Engineer: A tryptophan sits on a strand near the target's C-terminus, offering a broad aromatic face to whatever docks there. The target is TusB, a sulfurtransferase complex subunit from Alteromonas, and the design is a helical minibinder of 77 residues.

The target sequence is MLITISTPHLSATDKQFLTAAFEQTTSDIRVIFNGDGVYAPTLNGTFFDTLAHLEENESAQRFAYVSSDAVTRGACIPEHITPISYSEFAAISTKHKHWVSLS

The starting binder is MREEVKYILRSVEVIMRAAAEAGDSKIFRKVRRRARKLLRKIKKYLKKNNLDDYDEYKRMKKSMKGLVKEFNEIYNN

Predicted complex (target, then binder):
């Protein structure tokens, strides 16, 4: 499942969806922050830290952000989130059968 | 249920725009093929539930058509 976050704030519904998805240990989850969503990991840092601890194998590979969007916005991204290009974003999307974008 | 459909429809637009931004026609065609499969599944679901005139689905189809036209104009000439 590919989950994209393109807004800086998460609704209660968005947080419930993310929590439920991460509690399913058999799901192949990738989360990508793009556009204004590059602000979300810092603005909701405690929530995303909690999600990362739901995994037995804490892997930074689950979370990525589009580096060009962060640069143009001057956003500071936590070190454990992987910078990617839009080419990489598009390539990742072809590897997931299910796509979801929050808010 | 409607929230899940909205999440999927939004994802099609976000990911198609990401593929267009990438500027690689091969990747764009792969993404478009998958996006069309997802939209077909949603159409079947909406029809089964008597939601054939769901406005967000119609807006997404129009947005996709415009994006494909714009991309083709950039990379066909």
């Amino acid at each position: 499942m590919l989950i994209t976050i393109s807004t800086p704030h998460l609704s209660a519904t968005d947080k419930q969806f993310l929590t439920a998805a991460f509690e399913q240990t058999t799901s192949d989850i990738r989360v990508i922050f793009n556009g204004d969503g590059v602000y979300a990991p810092t603005l909701n840092g405690t929530f995303f830290d909690t999600l990362a601890h739901l995994e037995e194998n804490e892997s930074a590979q689950r979370f990525a952000y589009v580096s060009s969007d962060a640069v143009t916005r001057g956003a500071c991204i936590p070190e454990h989130i992987t910078p990617i290009s839009y080419s990489e974003f598009a390539a990742i999307s072809t590897k997931h059968k299910h796509w979801v974008s929050l808010s | 249920m409607r929230e899940e459909v909205k999440y999927i429809l939004r994802s099609v637009e976000v990911i198609m725009r990401a593929a267009a931004e990438a500027g690689d026609s091969k990747i764009f065609r792969k993404v478009r093929r998958r996006a069309r499969k997802l939209l077909r599944k949603i159409k079947k679901y909406l029809k089964k539930n008597n939601l054939d005139d769901y406005d967000e689905y119609k807006r997404m189809k129009k947005s996709m058509k415009g994006l494909v036209k714009e991309f083709n104009e950039i990379y066909n000439n």

Analyst: That is the target's Trp99. The binder's first helix runs past its strand, and the second helix meets the tryptophan and the residues leading up to it. All structures and outcomes here come from computed models of the interface, not from measurement.

Engineer: Start with the binder's first helix. Which way does Ile8 to Gln shift predicted affinity?

Analyst: Upward, and this mutant becomes the baseline. Either side chain only grazes the target's Trp99. Nearby, the binder's Tyr7 and Arg10 gain contact with the target's Ser101, while its Ile15 loses the target's Leu2. The benefit may be indirect, from a slight reseating of the helix.

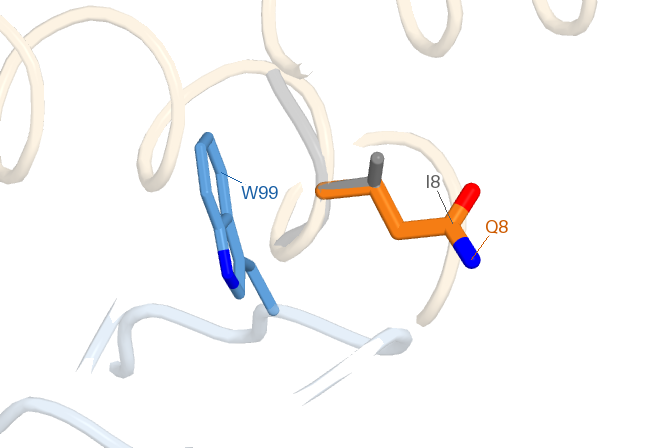
Ile8 to Gln beside the target's Trp99, with the old side chain gray, the new one orange and target residues blue. Dashes in these pictures mark polar contacts in a single prediction; some don't hold up in repeat predictions, and the text doesn't count them.

Engineer: Does changing its neighbor, Tyr7 to Arg, raise predicted binding?

Analyst: No, it is about flat, so Tyr7 stays. Tyrosine hydrogen-bonds to the target's Asp14 and lies against Phe17, Val100, Ser101 and Leu102. Arginine keeps that packing, forms a salt bridge with Asp14 and bonds to the backbone of the target's Thr13. Both make a backbone-to-backbone hydrogen bond with Ser101. A long side chain with a polar tip seems to serve either way.

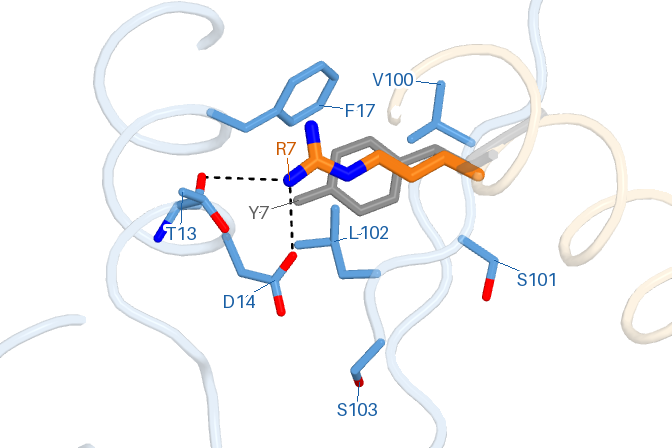
Tyr7 to Arg among the target's Thr13, Asp14, Phe17 and Val100 through Ser103.

Engineer: One turn along, would Ser11 to Lys tighten or loosen the modelled grip?

Analyst: Loosen it severely. Serine hydrogen-bonds to the backbone of the target's Trp99 and nestles against that residue, Val100 and Ser101. With lysine, the binder has no reliable placement. I infer that the helix lies too close to the strand here for a long side chain.

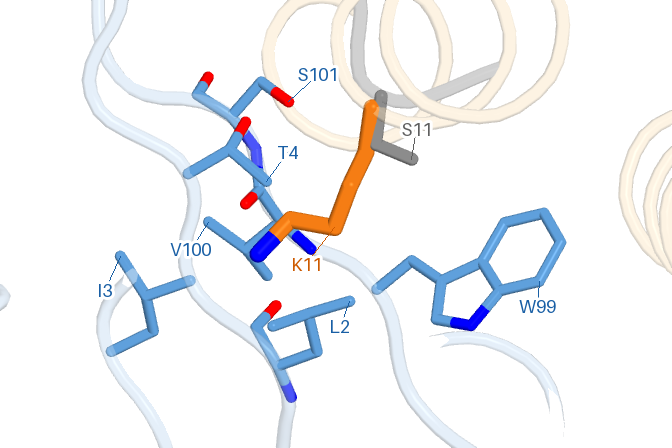
Ser11 to Lys, laid onto the earlier design's pose, near the target's Leu2, Thr4 and Trp99 through Ser101.

Engineer: True or false: Gln8 to Arg with Ala22 to Leu, both in the first helix, boosts predicted affinity.

Analyst: False; it falls steeply. Gln8 brushes the target's Trp99 and Ala22 rests on its Ser87, but the mutant yields no dependable complex. Leucine may crowd a close approach, though the arginine could equally be responsible.

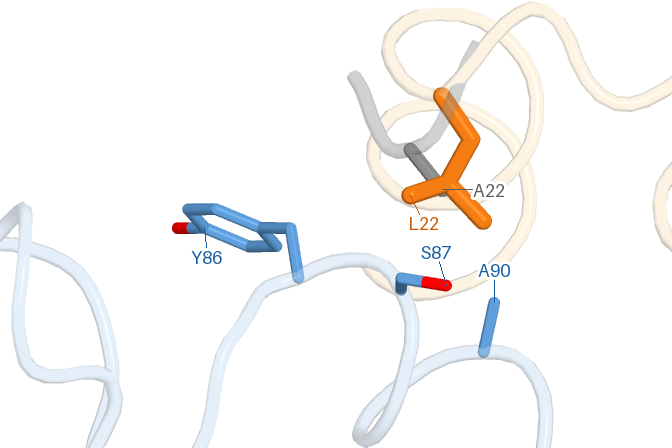
Ala22 to Leu near the target's Tyr86, Ser87 and Ala90.

Engineer: For the Ser11 to Thr mutant, which way does computed binding move?

Analyst: Sharply downward, with no trustworthy docking. Threonine retains a hydroxyl that could in principle bond to the target's Trp99 backbone, but adds a branching methyl group. Even that much bulk appears to be too much against this strand.

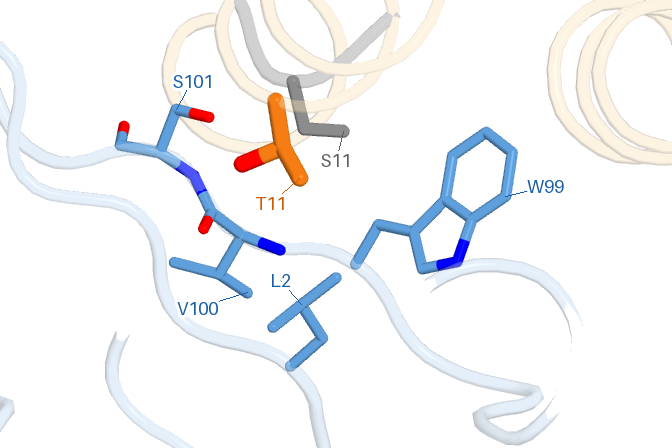
Ser11 to Thr, laid onto the earlier design's pose, near the target's Leu2 and Trp99 through Ser101.

Engineer: Predict the shift in affinity for Ser11 to Leu together with Arg34 to Glu in the second helix.

Analyst: A large predicted drop, and the binding position becomes uncertain. Arg34 donates hydrogen bonds to the backbone of the target's Thr94 and His96, which glutamate's carboxylate cannot do. Leucine adds bulk where lysine and threonine already fare badly. Either change might suffice.

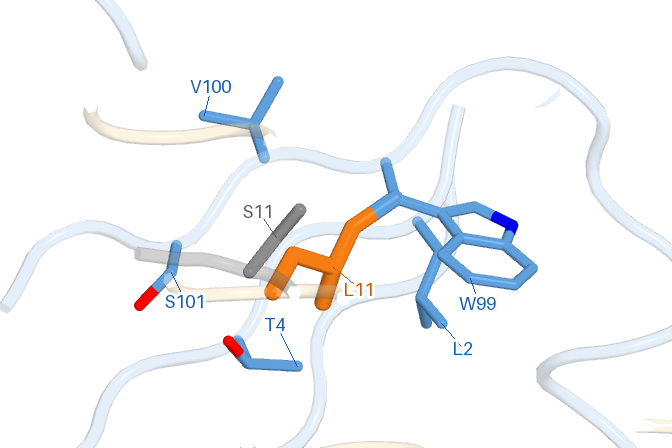
Ser11 to Leu near the target's Leu2, Thr4 and Trp99 through Ser101.

Engineer: Say whether Arg34 to Lys with Leu38 to Lys, both in the second helix, raises modelled binding.

Analyst: It does, and the baseline takes both. Lys34 keeps arginine's bonds to the backbone of the target's Thr94 and His96 and its contact with Trp99, though it no longer lies against Thr94. Leu38 only skims Trp99, whereas Lys38 settles against it and bonds to the backbone of the target's Lys97. Lysine plausibly suits this edge because its carbon chain can cover the ring while its amine reaches a carbonyl. The credit belongs to the pair.

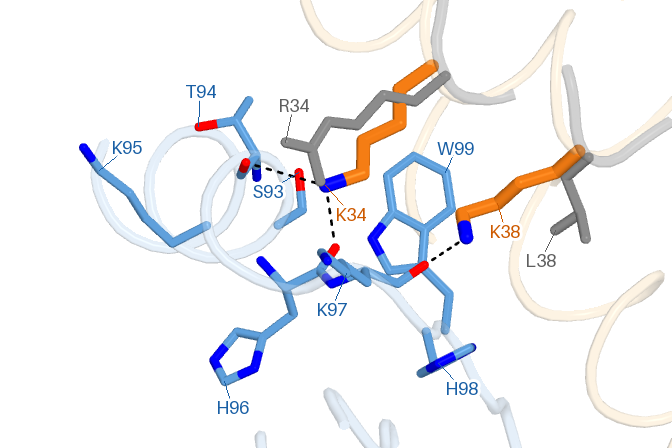
Arg34 to Lys and Leu38 to Lys along the target's Ser93 through Trp99.

Engineer: Would Ala18 to Asn in the first helix, with Ala35 to Ile in the second, tighten or loosen the hold?

Analyst: Loosen it greatly, by prediction. Position 18 still meets the target's Tyr86 and Phe89, and position 35 still meets Trp99, while the binder's Tyr7 loses the target's Ser101. The contacts explain little. A polar amide against aromatic rings could be costly, as could a branched side chain wedged against tryptophan.

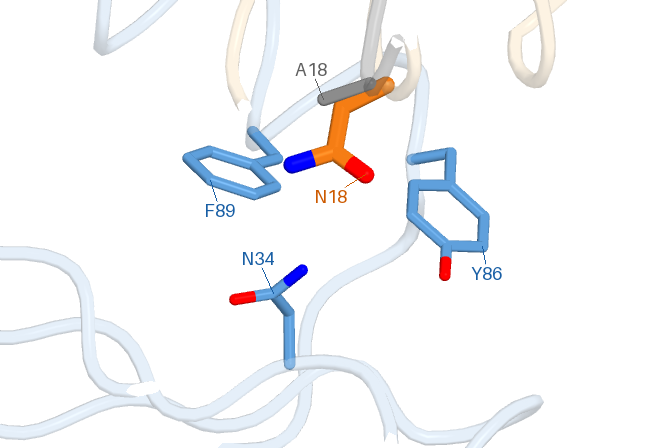
Ala18 to Asn near the target's Asn34, Tyr86 and Phe89.

Engineer: True or false: Glu4 to Leu, near the start of the first helix, boosts computed affinity.

Analyst: False; it stays about level, and the change is left out. Glutamate has no consistent partner in this comparison, while leucine reaches the target's Phe17. The binder's Glu3 also gains the target's Thr13, and its Ile15 loses Ser93. Extra hydrophobic contact at this rim seems to be worth little.

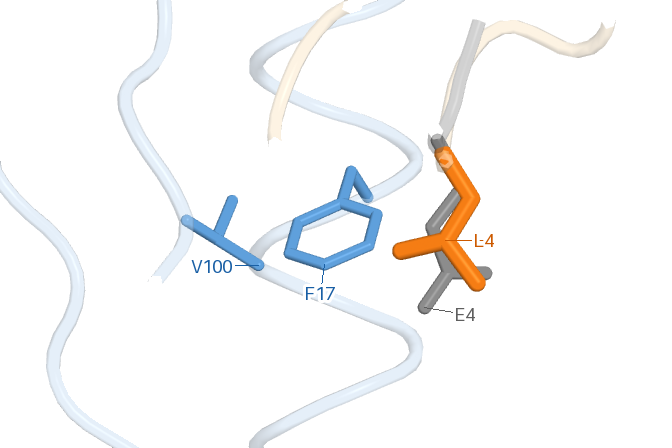
Glu4 to Leu near the target's Phe17 and Val100.

Engineer: Next door, which direction does binding take with Glu3 to Gln?

Analyst: No clear direction is predicted, so Glu3 remains. Glutamine makes fuller contact with the target's Thr13 than glutamate does, but neither that nor removing the charge appears to matter at the helix tip.

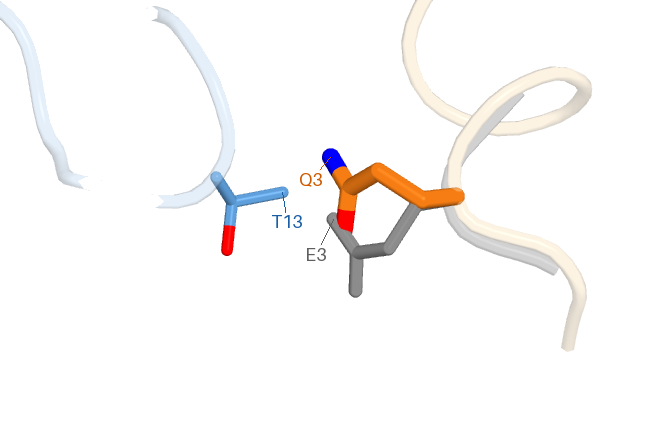
Glu3 to Gln beside the target's Thr13.

Engineer: In the binder's third helix, how does Met60 to Ile shift affinity?

Analyst: Predicted affinity rises, and Ile60 joins the baseline. Neither side chain has lasting contact with the target. The binder's Lys34 gains packing against the target's Thr94, while its Ile15 loses Ser93. Isoleucine might alter how the binder's helices support one another, but the contacts don't establish a cause.

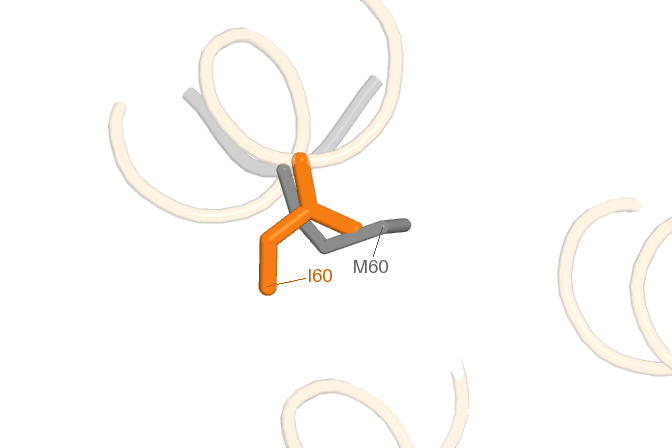
Met60 to Ile, with no target residue close enough to be drawn.

Engineer: Does Glu21 to Met, late in the first helix, raise binding?

Analyst: It doesn't; modelled binding is essentially flat and the baseline stands. Both side chains lean on the target's Tyr86. Their shared carbon stem may provide the contact, leaving the tip free to be charged or nonpolar.

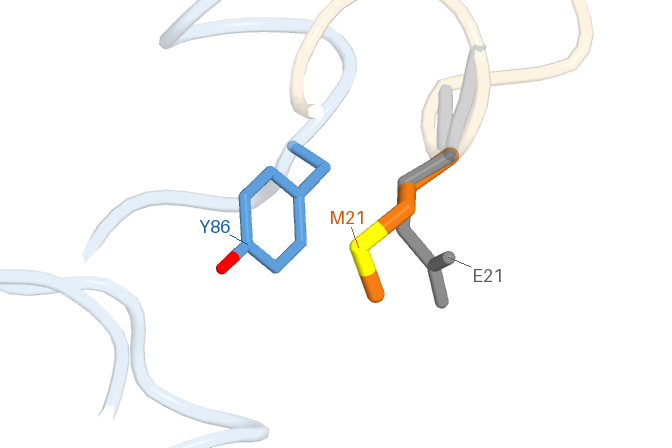
Glu21 to Met beside the target's Tyr86.

Engineer: Would Glu3 to Gln, now paired with Arg36 to Lys in the second helix, tighten or loosen the grip?

Analyst: Neither, on these predictions, and neither change is kept. Gln3 again rests on the target's Thr13. The binder's position 36 stays positively charged and makes no regular target contact, which fits the lack of effect.

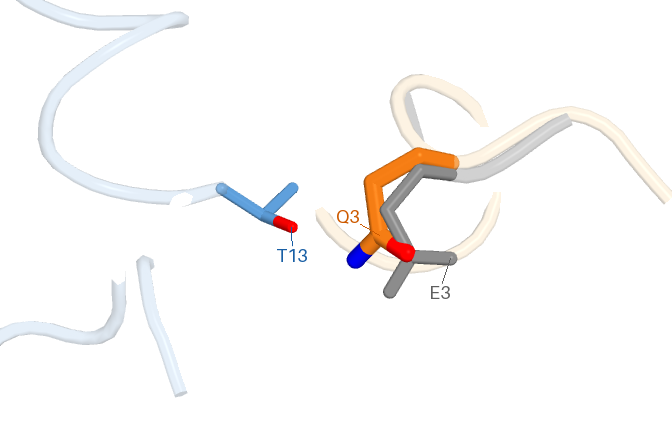
Glu3 to Gln next to the target's Thr13.

Engineer: True or false: Ala19 to Leu in the first helix boosts affinity.

Analyst: False; predicted affinity plunges. Alanine just brushes the target's Ala90, and leucine presses against it. Meanwhile the binder's Ile15, Ala22 and Lys34 lose contact with the target's Thr4, Ser87 and Thr94, respectively. The larger side chain probably props the surfaces apart.

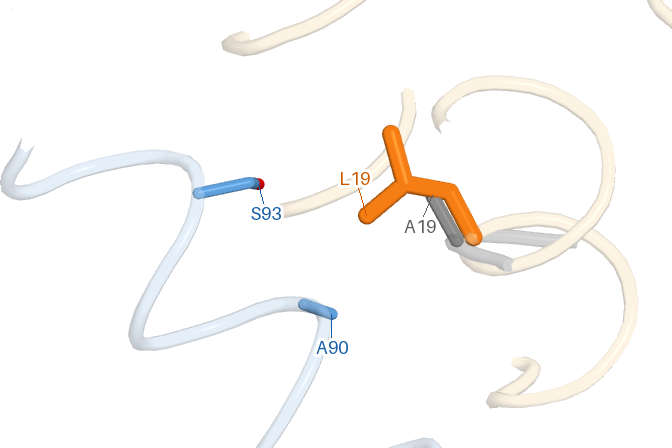
Ala19 to Leu near the target's Ala90 and Ser93.

Engineer: For Val14 to Pro, in the middle of the first helix, which way does binding go?

Analyst: Far downward in the model. Valine fits against the target's Thr4 and Ser101, whereas proline makes only glancing contact with Thr4, Asn34 and Phe89. The binder's Lys30 gains the target's Thr94, without making up the loss. Losing valine's fit is a likely cause, and proline also lacks the backbone NH that a helix uses for hydrogen bonding.

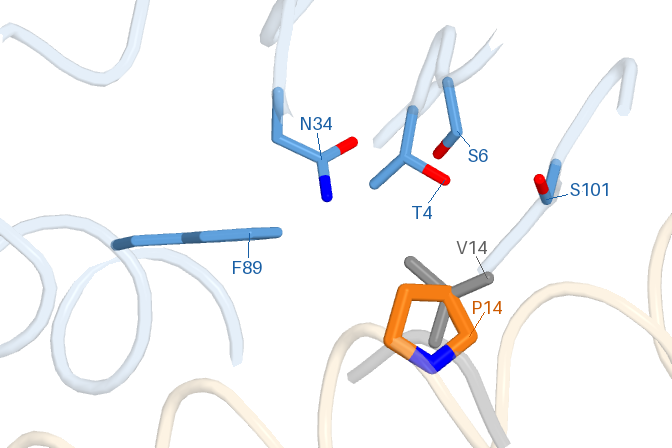
Val14 to Pro among the target's Thr4, Ser6, Asn34, Phe89 and Ser101.

Engineer: Predict the shift from Ala22 to Gly in the first helix with Ile27 to Val in the second.

Analyst: Affinity is expected to stay much the same, so the baseline holds. Glycine weakens alanine's contact with the target's Tyr86 and Ser87, valine still covers its Ala90, and the binder's Ile15 regains the target's Ser93. This end of the interface seems to tolerate modest trimming.

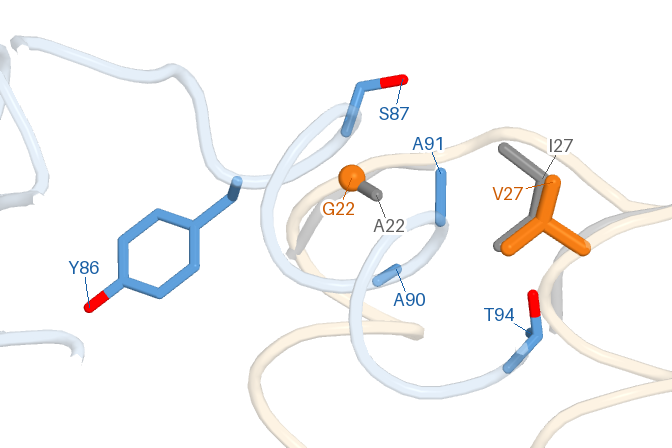
Ala22 to Gly and Ile27 to Val near the target's Tyr86, Ser87, Ala90, Ala91 and Thr94.

Engineer: Say whether Val14 to Arg raises predicted binding.

Analyst: It doesn't; it lowers it drastically, and the binder shifts on the target. Arginine meets the target's Tyr86 instead of Thr4 and Ser101. The binder's Tyr7 leaves the target's Asp14, Phe17 and Val100 for its Thr7 and Asp36. Together with the proline mutant, this suggests that the spot needs valine's compact, nonpolar fit in a regular helix.

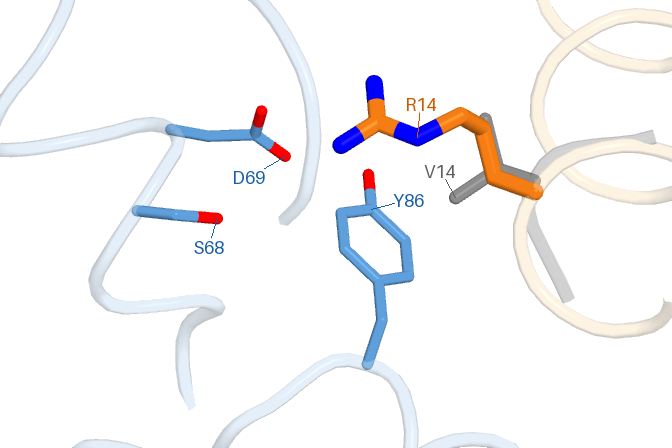
Val14 to Arg, with the old binder laid onto the new pose, near the target's Ser68, Asp69 and Tyr86.

Engineer: Would Ile15 to Tyr in the first helix, with Lys30 to Tyr in the second, tighten or loosen the grip?

Analyst: Loosen it substantially, as modelled. Tyr15 keeps isoleucine's contacts with the target's Thr4 and Trp99, adds Leu2 and Phe89, and hydrogen-bonds to Thr4 and the backbone of Leu2 and Val100. Tyr30 lies against the target's Thr94, which lysine only grazes. However, the binder's Lys34 loses its packing with Thr94, and its Ala35 loses Trp99. One ring or both may push the second helix out of place, outweighing the new contacts.

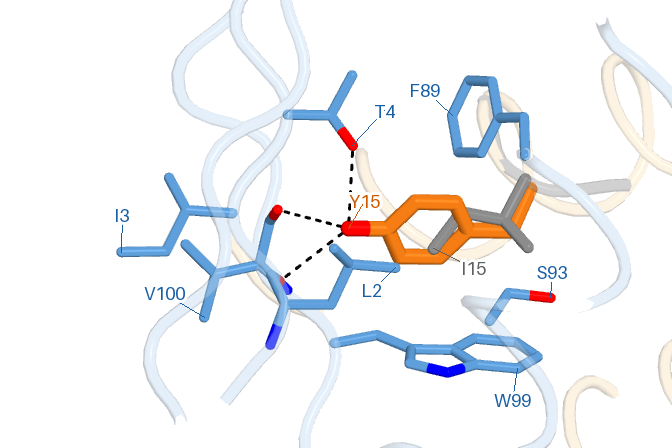
Ile15 to Tyr among the target's Leu2, Thr4, Phe89, Ser93, Trp99 and Val100.

Engineer: Which design comes out best overall?

Analyst: The one carrying Ile8 to Gln, Arg34 to Lys, Leu38 to Lys and Met60 to Ile. Its predicted binding is far better than the starting binder's, and its interface is modelled with confidence.

Its sequence is MREEVKYQLRSVEVIMRAAAEAGDSKIFRKVRRKARKKLRKIKKYLKKNNLDDYDEYKRIKKSMKGLVKEFNEIYNN

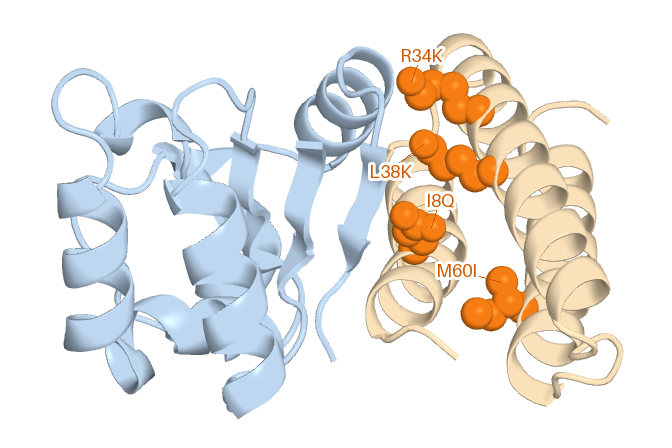
The whole final complex, with the target pale blue, the binder pale orange and side chains that differ from the start as orange spheres.

Engineer: So what does this target want from a binder?

Analyst: The predictions favor a first helix lying close against the target's Trp99 to Ser101 strand. Binder position 7 takes a long side chain, tyrosine or arginine, that covers the target's Phe17 and bonds to its Asp14. Position 11 favors serine, bonded to the Trp99 backbone. Compact nonpolar residues follow, with Val14 and Ile15 against the target's Thr4 and alanines at 18 and 19 facing its Tyr86 to Ala90 stretch.

On the second helix, they favor Ala35 against the target's Trp99, flanked by Lys34 and Lys38, which lie along the ring and bond to the neighboring backbone. Gln8 and Ile60 seem to help indirectly, while the changes tried at binder positions 3, 4 and 21 make little difference.

The models argue against enlarging Ser11 or Ala19, and against proline or arginine at 14. Added bulk at 15, 18, 22, 30 or 35 and a negative charge at 34 also deserve caution, though those changes appear only in pairs. Across this site, preserving the close fit seems to count for more than adding contacts.